User: The target is shikimate kinase from Corynebacterium diphtheriae.

Target sequence: MSGRVRPIVVLVGPPGSGKTTIGRRLANALNTSVVDSDVLIEQLQGKPCGVVFAELGEPNFRDLEAEVIDFALTTAGVVSLGGGAVTTESVRQKLRAQIVVWVDVSAAEGVRRTAVENSRPLLDTTNPLERYSELLAQRRDFYKEVADYRAHTDGRSPQQIVADILGFLETLR

Starting binder: HESPEERAARKKAREVAKAVVKSDLKEYSSPDGVYALRLKSGGVIVTVGKFVFVFTREEAEELRKQ

Predicted structure:
Amino acid sequence: MSGRVRPIVVLVGPPGSGKTTIGRRLANALNTSVVDSDVLIEQLQGKPCGVVFAELGEPNFRDLEAEVIDFALTTAGVVSLGGGAVTTESVRQKLRAQIVVWVDVSAAEGVRRTAVENSRPLLDTTNPLERYSELLAQRRDFYKEVADYRAHTDGRSPQQIVADILGFLETLR
Amino acid sequence: HESPEERAARKKAREVAKAVVKSDLKEYSSPDGVYALRLKSGGVIVTVGKFVFVFTREEAEELRKQ
Repeated sequence: MSGRVRPIVVLVGPPGSGKTTIGRRLANALNTSVVDSDVLIEQLQGKPCGVVFAELGEPNFRDLEAEVIDFALTTAGVVSLGGGAVTTESVRQKLRAQIVVWVDVSAAEGVRRTAVENSRPLLDTTNPLERYSELLAQRRDFYKEVADYRAHTDGRSPQQIVADILGFLETLR
Repeated sequence: HESPEERAARKKAREVAKAVVKSDLKEYSSPDGVYALRLKSGGVIVTVGKFVFVFTREEAEELRKQ
């Protein structure tokens, strides 16, 4: 039997939740590496993820993403998934065999952390909080479905959150 | 600033990626823990120990020519 290497933990959660920072700190504490699916996509395509998404369109992006996640789930460290990865059923099925932590954030805090920039077009009546809340509401059930532990980040330092996740991992032996 | 260990791993990853591309394999796995996957888009990802290396489609095509 070939034993496949698998991650210590997989991080999911919306943009602005702090997954990248928490993942890096967690990997340091576990003396291991972090593999980020968005980073792998950027490295494979030679472009920022937003550009890749725009060029491929969502269906093709999700196919590429699922393939990259198949690879990421064979690595031995901390794996961080893009915020929309859980919308893909095949990804959710594979996550059932993994230890998954949902790094969560409120809509208000998530919007602030992702701090929007860019020039405002004539449609600047778009409410970033409302749009982020819709995105979170659409994905919340998926995060809940796959997660073994929820790390709520509002009002807490990355150090506190990492400590909580390490405590959770210890309960699994 | 790449460690000697990482440099050795990169050399191994490049050789594995080349072999995968030249042999048209979808994936490669070895008993010593090297793993490679060739994506439909043409890129290759290789794990050597704790290190992960990515070769774009263009880089993979260049490896095929060598």

The structures and binding effects discussed here may be plausible, but all are computed, not measured.

What does the binder mutation E27→R do?

Expert: E27, on strand 1, forms a salt bridge with target R4. Computed binding drops sharply, and the mutant has no reliable pose. Reversing the charge probably turns attraction into repulsion.

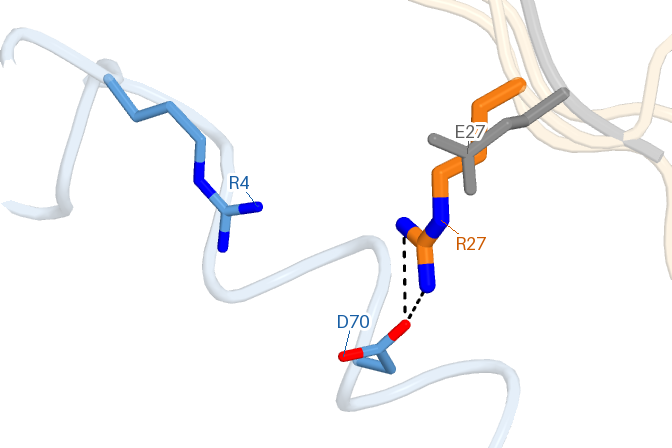
E27→R near target R4 and D70, with the old side chain gray, the new one orange and target residues blue. Throughout, dashed lines are the polar contacts of just the one model drawn; a bond that most other predictions lack is treated as absent in the text.

User: And E27→R together with I45→K?

Expert: Besides the salt bridge, this changes I45 on strand 3, which rests against target L44 and F71. Predicted affinity is far lower, with no dependable pose. Burying lysine is probably costly, though E27→R is damaging even alone.

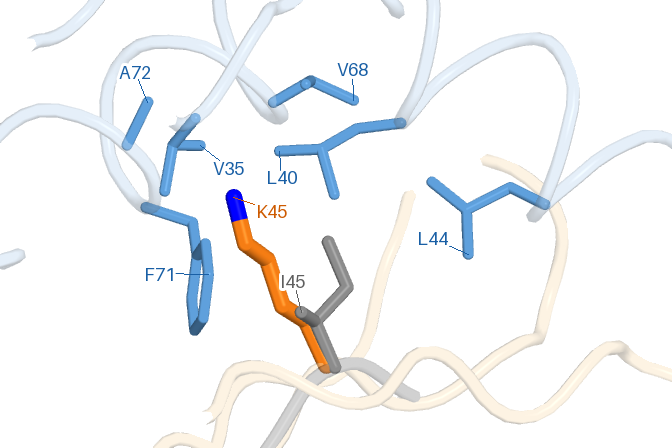
I45→K, overlaid on the earlier design's pose, near target L40, L44 and F71.

User: What about L39→H?

Expert: L39, on strand 2, lies against target L44 and E67. This mutant is predicted to bind much more weakly and cannot be placed reliably. A polar ring may fit poorly beside the target's leucine.

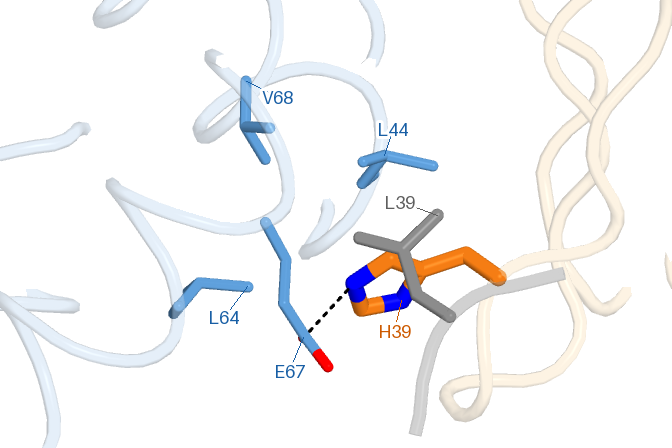
L39→H with target L44, L64, E67 and V68.

User: Suppose E27→R comes with T56→I?

Expert: E27 pairs with target R4, while loop residue T56 grazes target Q43 and L44. Computed binding falls steeply, leaving the pose uncertain. The charge reversal could account for that, so the effect of T56→I is unknown.

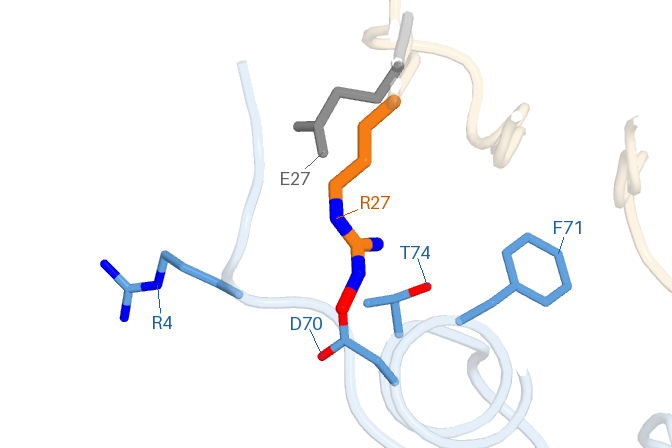
E27→R with target R4, D70, F71 and T74.

User: How do S41→M and V54→N fare?

Expert: Loop residue S41 brushes target Q45 and L64, and V54 on strand 4 sits against target Q43 and L44. The pair is predicted to be strongly deleterious, with no clear pose. Asparagine may spoil a hydrophobic contact, but neither mutation is isolated.

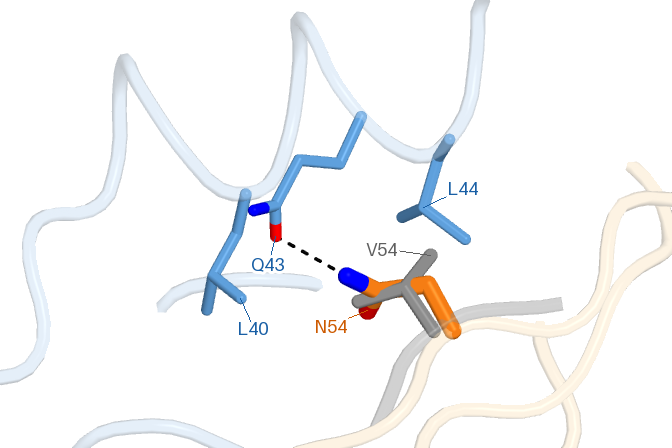
V54→N with target L40, Q43 and L44.

User: What happens with L39→E?

Expert: The leucine touching target L44 and E67 becomes an acid, and predicted affinity is much lower. No trustworthy pose emerges. Glutamate probably sacrifices hydrophobic packing and repels target E67.

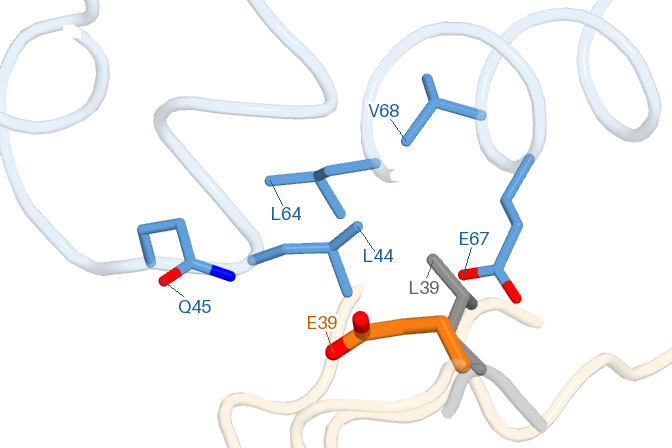
L39→E with target L44, Q45, L64 and E67.

User: And L39→I with K50→R?

Expert: L39 contacts target L44 and E67, and loop residue K50 just reaches target S33. Computed binding goes up, making this the running best. Both new residues keep those partners, although binder E27 loses its salt bridge to target R4. Isoleucine may fit better, but this pair alone cannot assign credit.

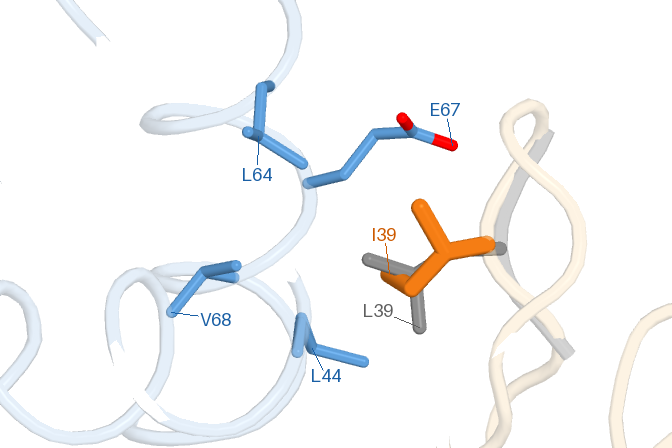
L39→I with target L44, L64, E67 and V68.

User: What if I39→L restores the leucine, keeping R50?

Expert: I39 sits against target L44 and E67. The reversion is predicted to bind more weakly. Leucine touches the same residues, so isoleucine's advantage probably lies in its branching and shape.

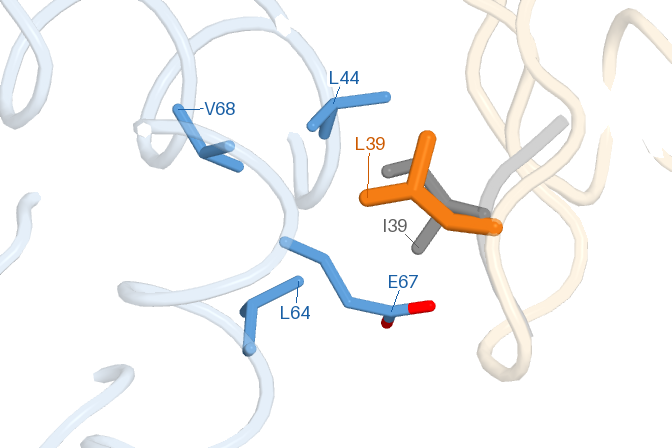
I39→L with target L44, L64, E67 and V68.

User: What does V46→W do?

Expert: V46, on strand 3, has only glancing contact with target F71. The mutant is expected to be a far weaker binder, and its placement is uncertain. Tryptophan may be too large for the surrounding structure.

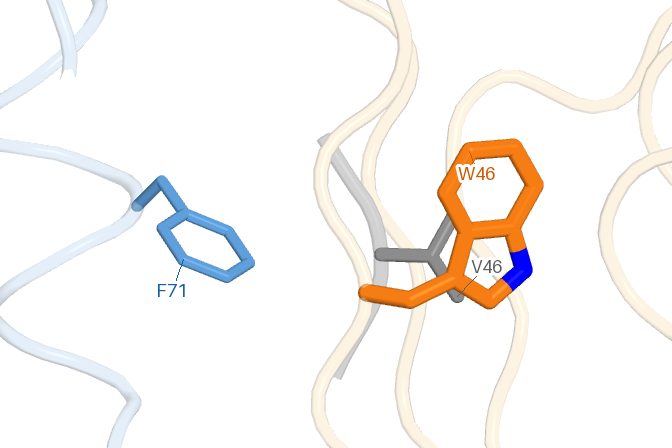
V46→W beside target F71.

User: How about I39→R with F55→V?

Expert: I39 meets target L44 and E67, while F55 on strand 4 skims target L44. Computed binding goes far down, without a reliable pose. A charge at position 39 could disturb packing, or losing the aromatic ring could loosen the binder's fold.

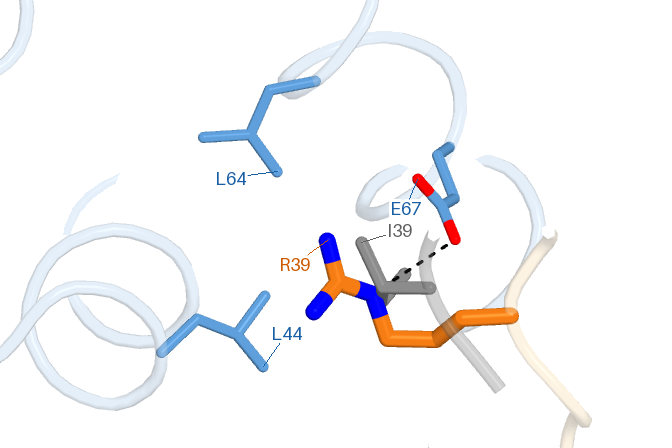
I39→R with target L44, L64 and E67.

User: And V46→I?

Expert: This again replaces the valine that grazes target F71. Predicted affinity is much higher, and the mutation joins the running best. Isoleucine also hardly touches F71, so the contacts do not explain the gain. One extra carbon might improve the binder's internal packing.

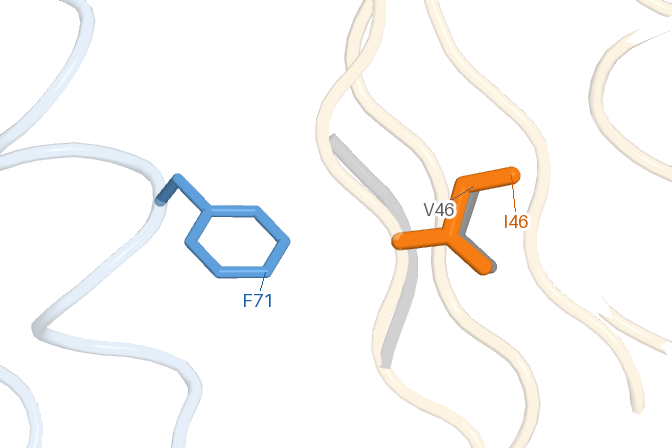
V46→I beside target F71.

User: What about K40→R?

Expert: Loop residue K40 leans on target E67 and hydrogen-bonds to it through the binder's backbone. The mutation is predicted to be neutral, so lysine stays. Arginine keeps both interactions, probably because it has a similar long stem and the bond needs no particular side chain.

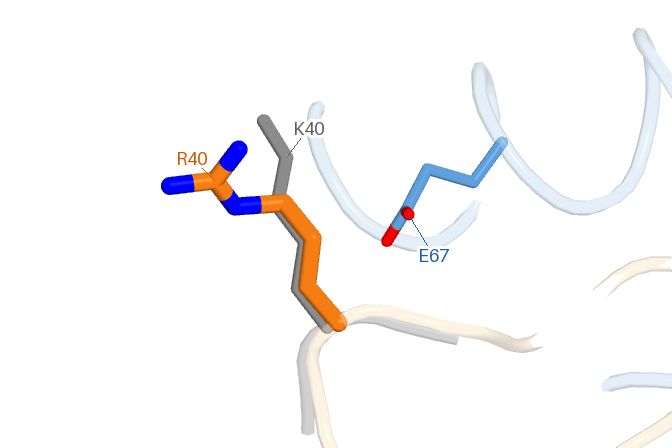
K40→R beside target E67.

User: How does T47→I fare?

Expert: T47, on strand 3, lightly touches target F71 and T75. The mutant is predicted to bind far more weakly. Isoleucine presses against both, but binder Y35 loses contact with target T74. Extra nonpolar bulk close to the backbone may shift the neighboring packing.

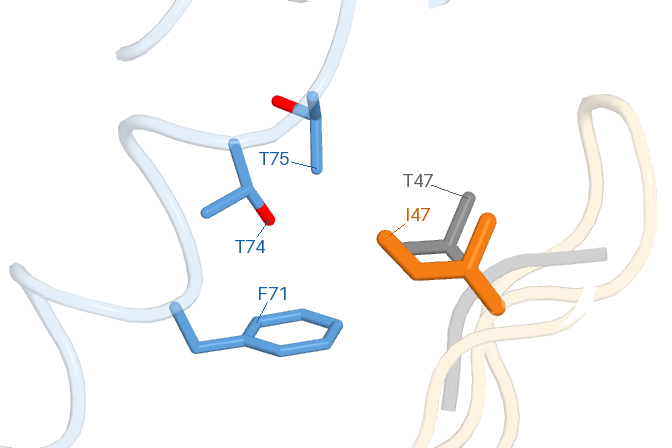
T47→I with target F71, T74 and T75.

User: And V54→T?

Expert: V54 rests on target Q43 and L44. Computed binding goes down. Threonine retains both contacts, and binder S41 gains a hydrogen bond to target Q45. Since the shapes are similar, the likely cost is a hydroxyl replacing a methyl beside the target's leucine.

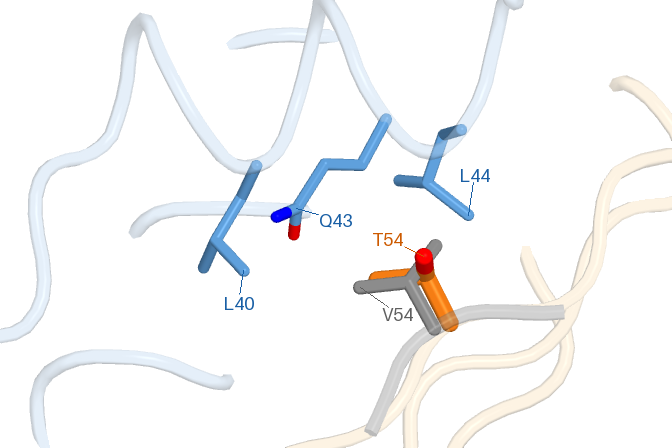
V54→T with target L40, Q43 and L44.

User: What do F55→T and T56→D do together?

Expert: In the running best, F55 brushes target L44 and T56 packs against it. Predicted affinity is far lower. Those contacts persist, while binder S41 gains a hydrogen bond to target Q45 and binder I45 reaches target L40. The contacts do not explain the loss; a weakened fold or a charge beside leucine might.

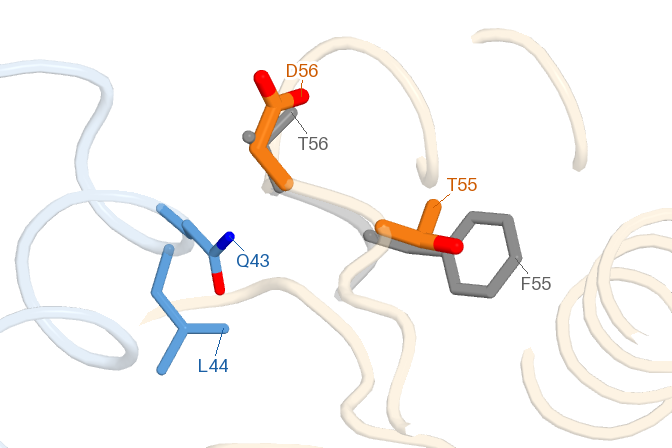
F55→T and T56→D with target Q43 and L44.

User: What about Y35→S with T56→N?

Expert: Y35, on strand 2, lies against target F71 and T74, and T56 against target L44. Together they are predicted to be highly deleterious. Serine only grazes F71, while asparagine keeps the L44 contact. Binder V52 loses target F71, and binder I45 gains target L40. Losing the ring is a plausible cause, though not isolated.

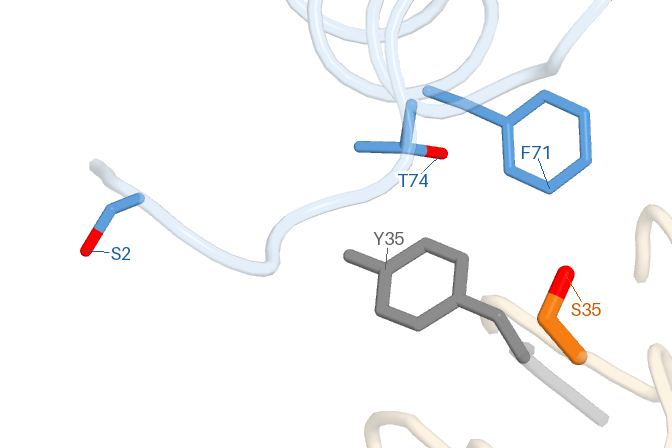
Y35→S with target S2, F71 and T74.

User: And Y35→R alone?

Expert: Replacing the tyrosine that covers target F71 and T74 sends computed binding sharply down. Arginine still touches T74, but neither it nor binder V52 packs against F71. This suggests the aromatic ring helps organize packing around that phenylalanine.

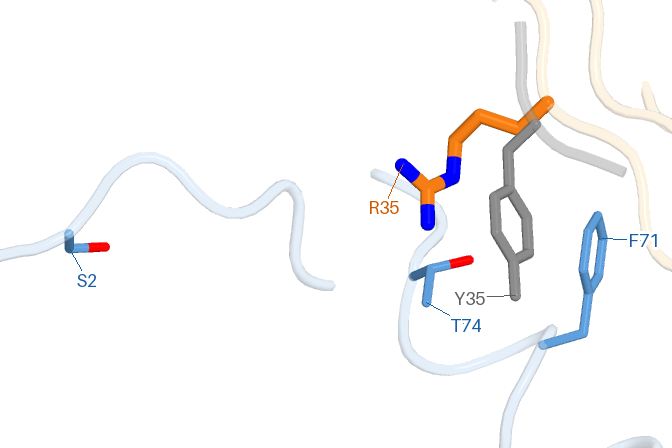
Y35→R with target S2, F71 and T74.

User: What does T47→R do?

Expert: T47 makes only marginal contact with target F71 and T75. This mutant is predicted to bind more tightly and becomes the running best. Arginine lies against target V5, F71 and T75 and hydrogen-bonds to the backbone of target T74. Unlike isoleucine, it offers a flexible stem and a polar tip, which probably suit this partly polar patch.

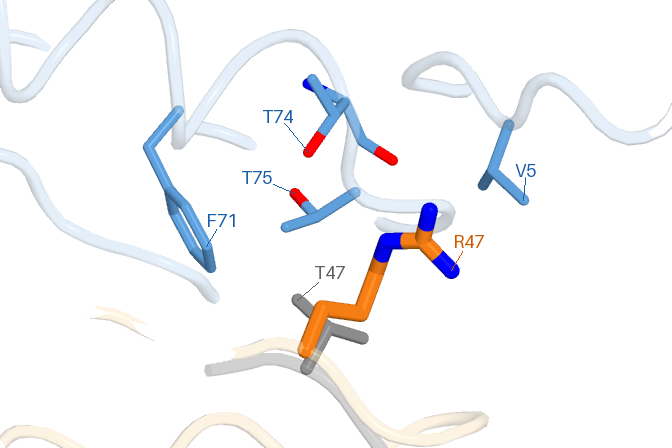
T47→R with target V5, F71, T74 and T75.

User: How do Y35→L and V54→L fare?

Expert: Y35 contacts target F71 and T74, and V54 contacts target Q43 and L44. The mutant is expected to be a much weaker binder and has no dependable pose. Both replacements are hydrophobic, so shape probably matters too, though either could be responsible.

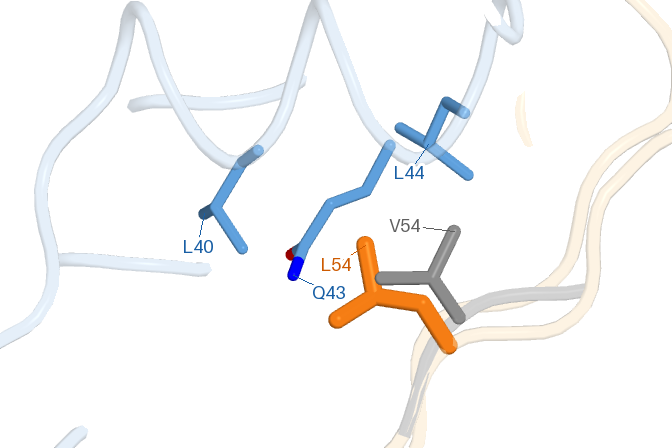
V54→L with target L40, Q43 and L44.

User: Which design comes out best overall?

Expert: The one carrying L39→I, V46→I, T47→R and K50→R. Its predicted affinity is far higher than the starting binder's, and its interface is modelled with confidence.

Final binder: HESPEERAARKKAREVAKAVVKSDLKEYSSPDGVYALRIKSGGVIIRVGRFVFVFTREEAEELRKQ

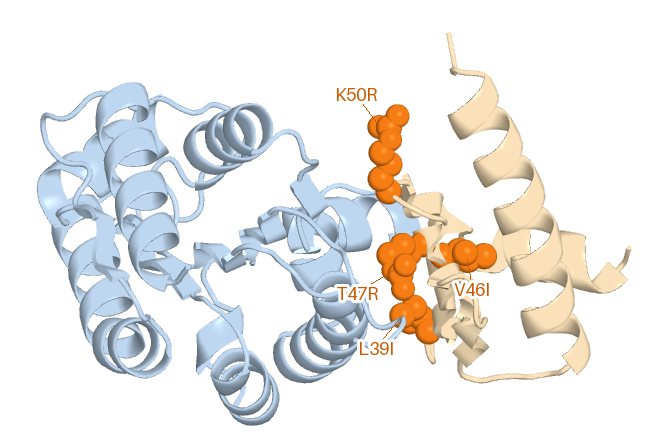
The final complex, with the target pale blue, the binder pale orange and side chains that differ from the start as orange spheres.

User: What does this target want from a binder?

Expert: The predictions favor a closely fitted hydrophobic sheet face over the target's helical residues L44 and F71. Binder Y35, L37, I45 and V52 gather around F71, while binder I39, I45 and V54 cover L44. Among the residues tried, they prefer aromatic tyrosine at 35, isoleucine at 39 and 46, and small, nonpolar valine at 54. Arginine at 47 adds packing and a hydrogen bond, and either lysine or arginine at 40 serves against target E67. The separate value of R50 is unknown.

They disfavor polar or charged residues at 39 and 54, tryptophan at 46, isoleucine at 47 and, in the starting binder, arginine at 27 near target R4. Lysine at 45 and replacements at 55 and 56 are suspect, but appear only in double mutants. Added contacts alone do not ensure higher predicted affinity.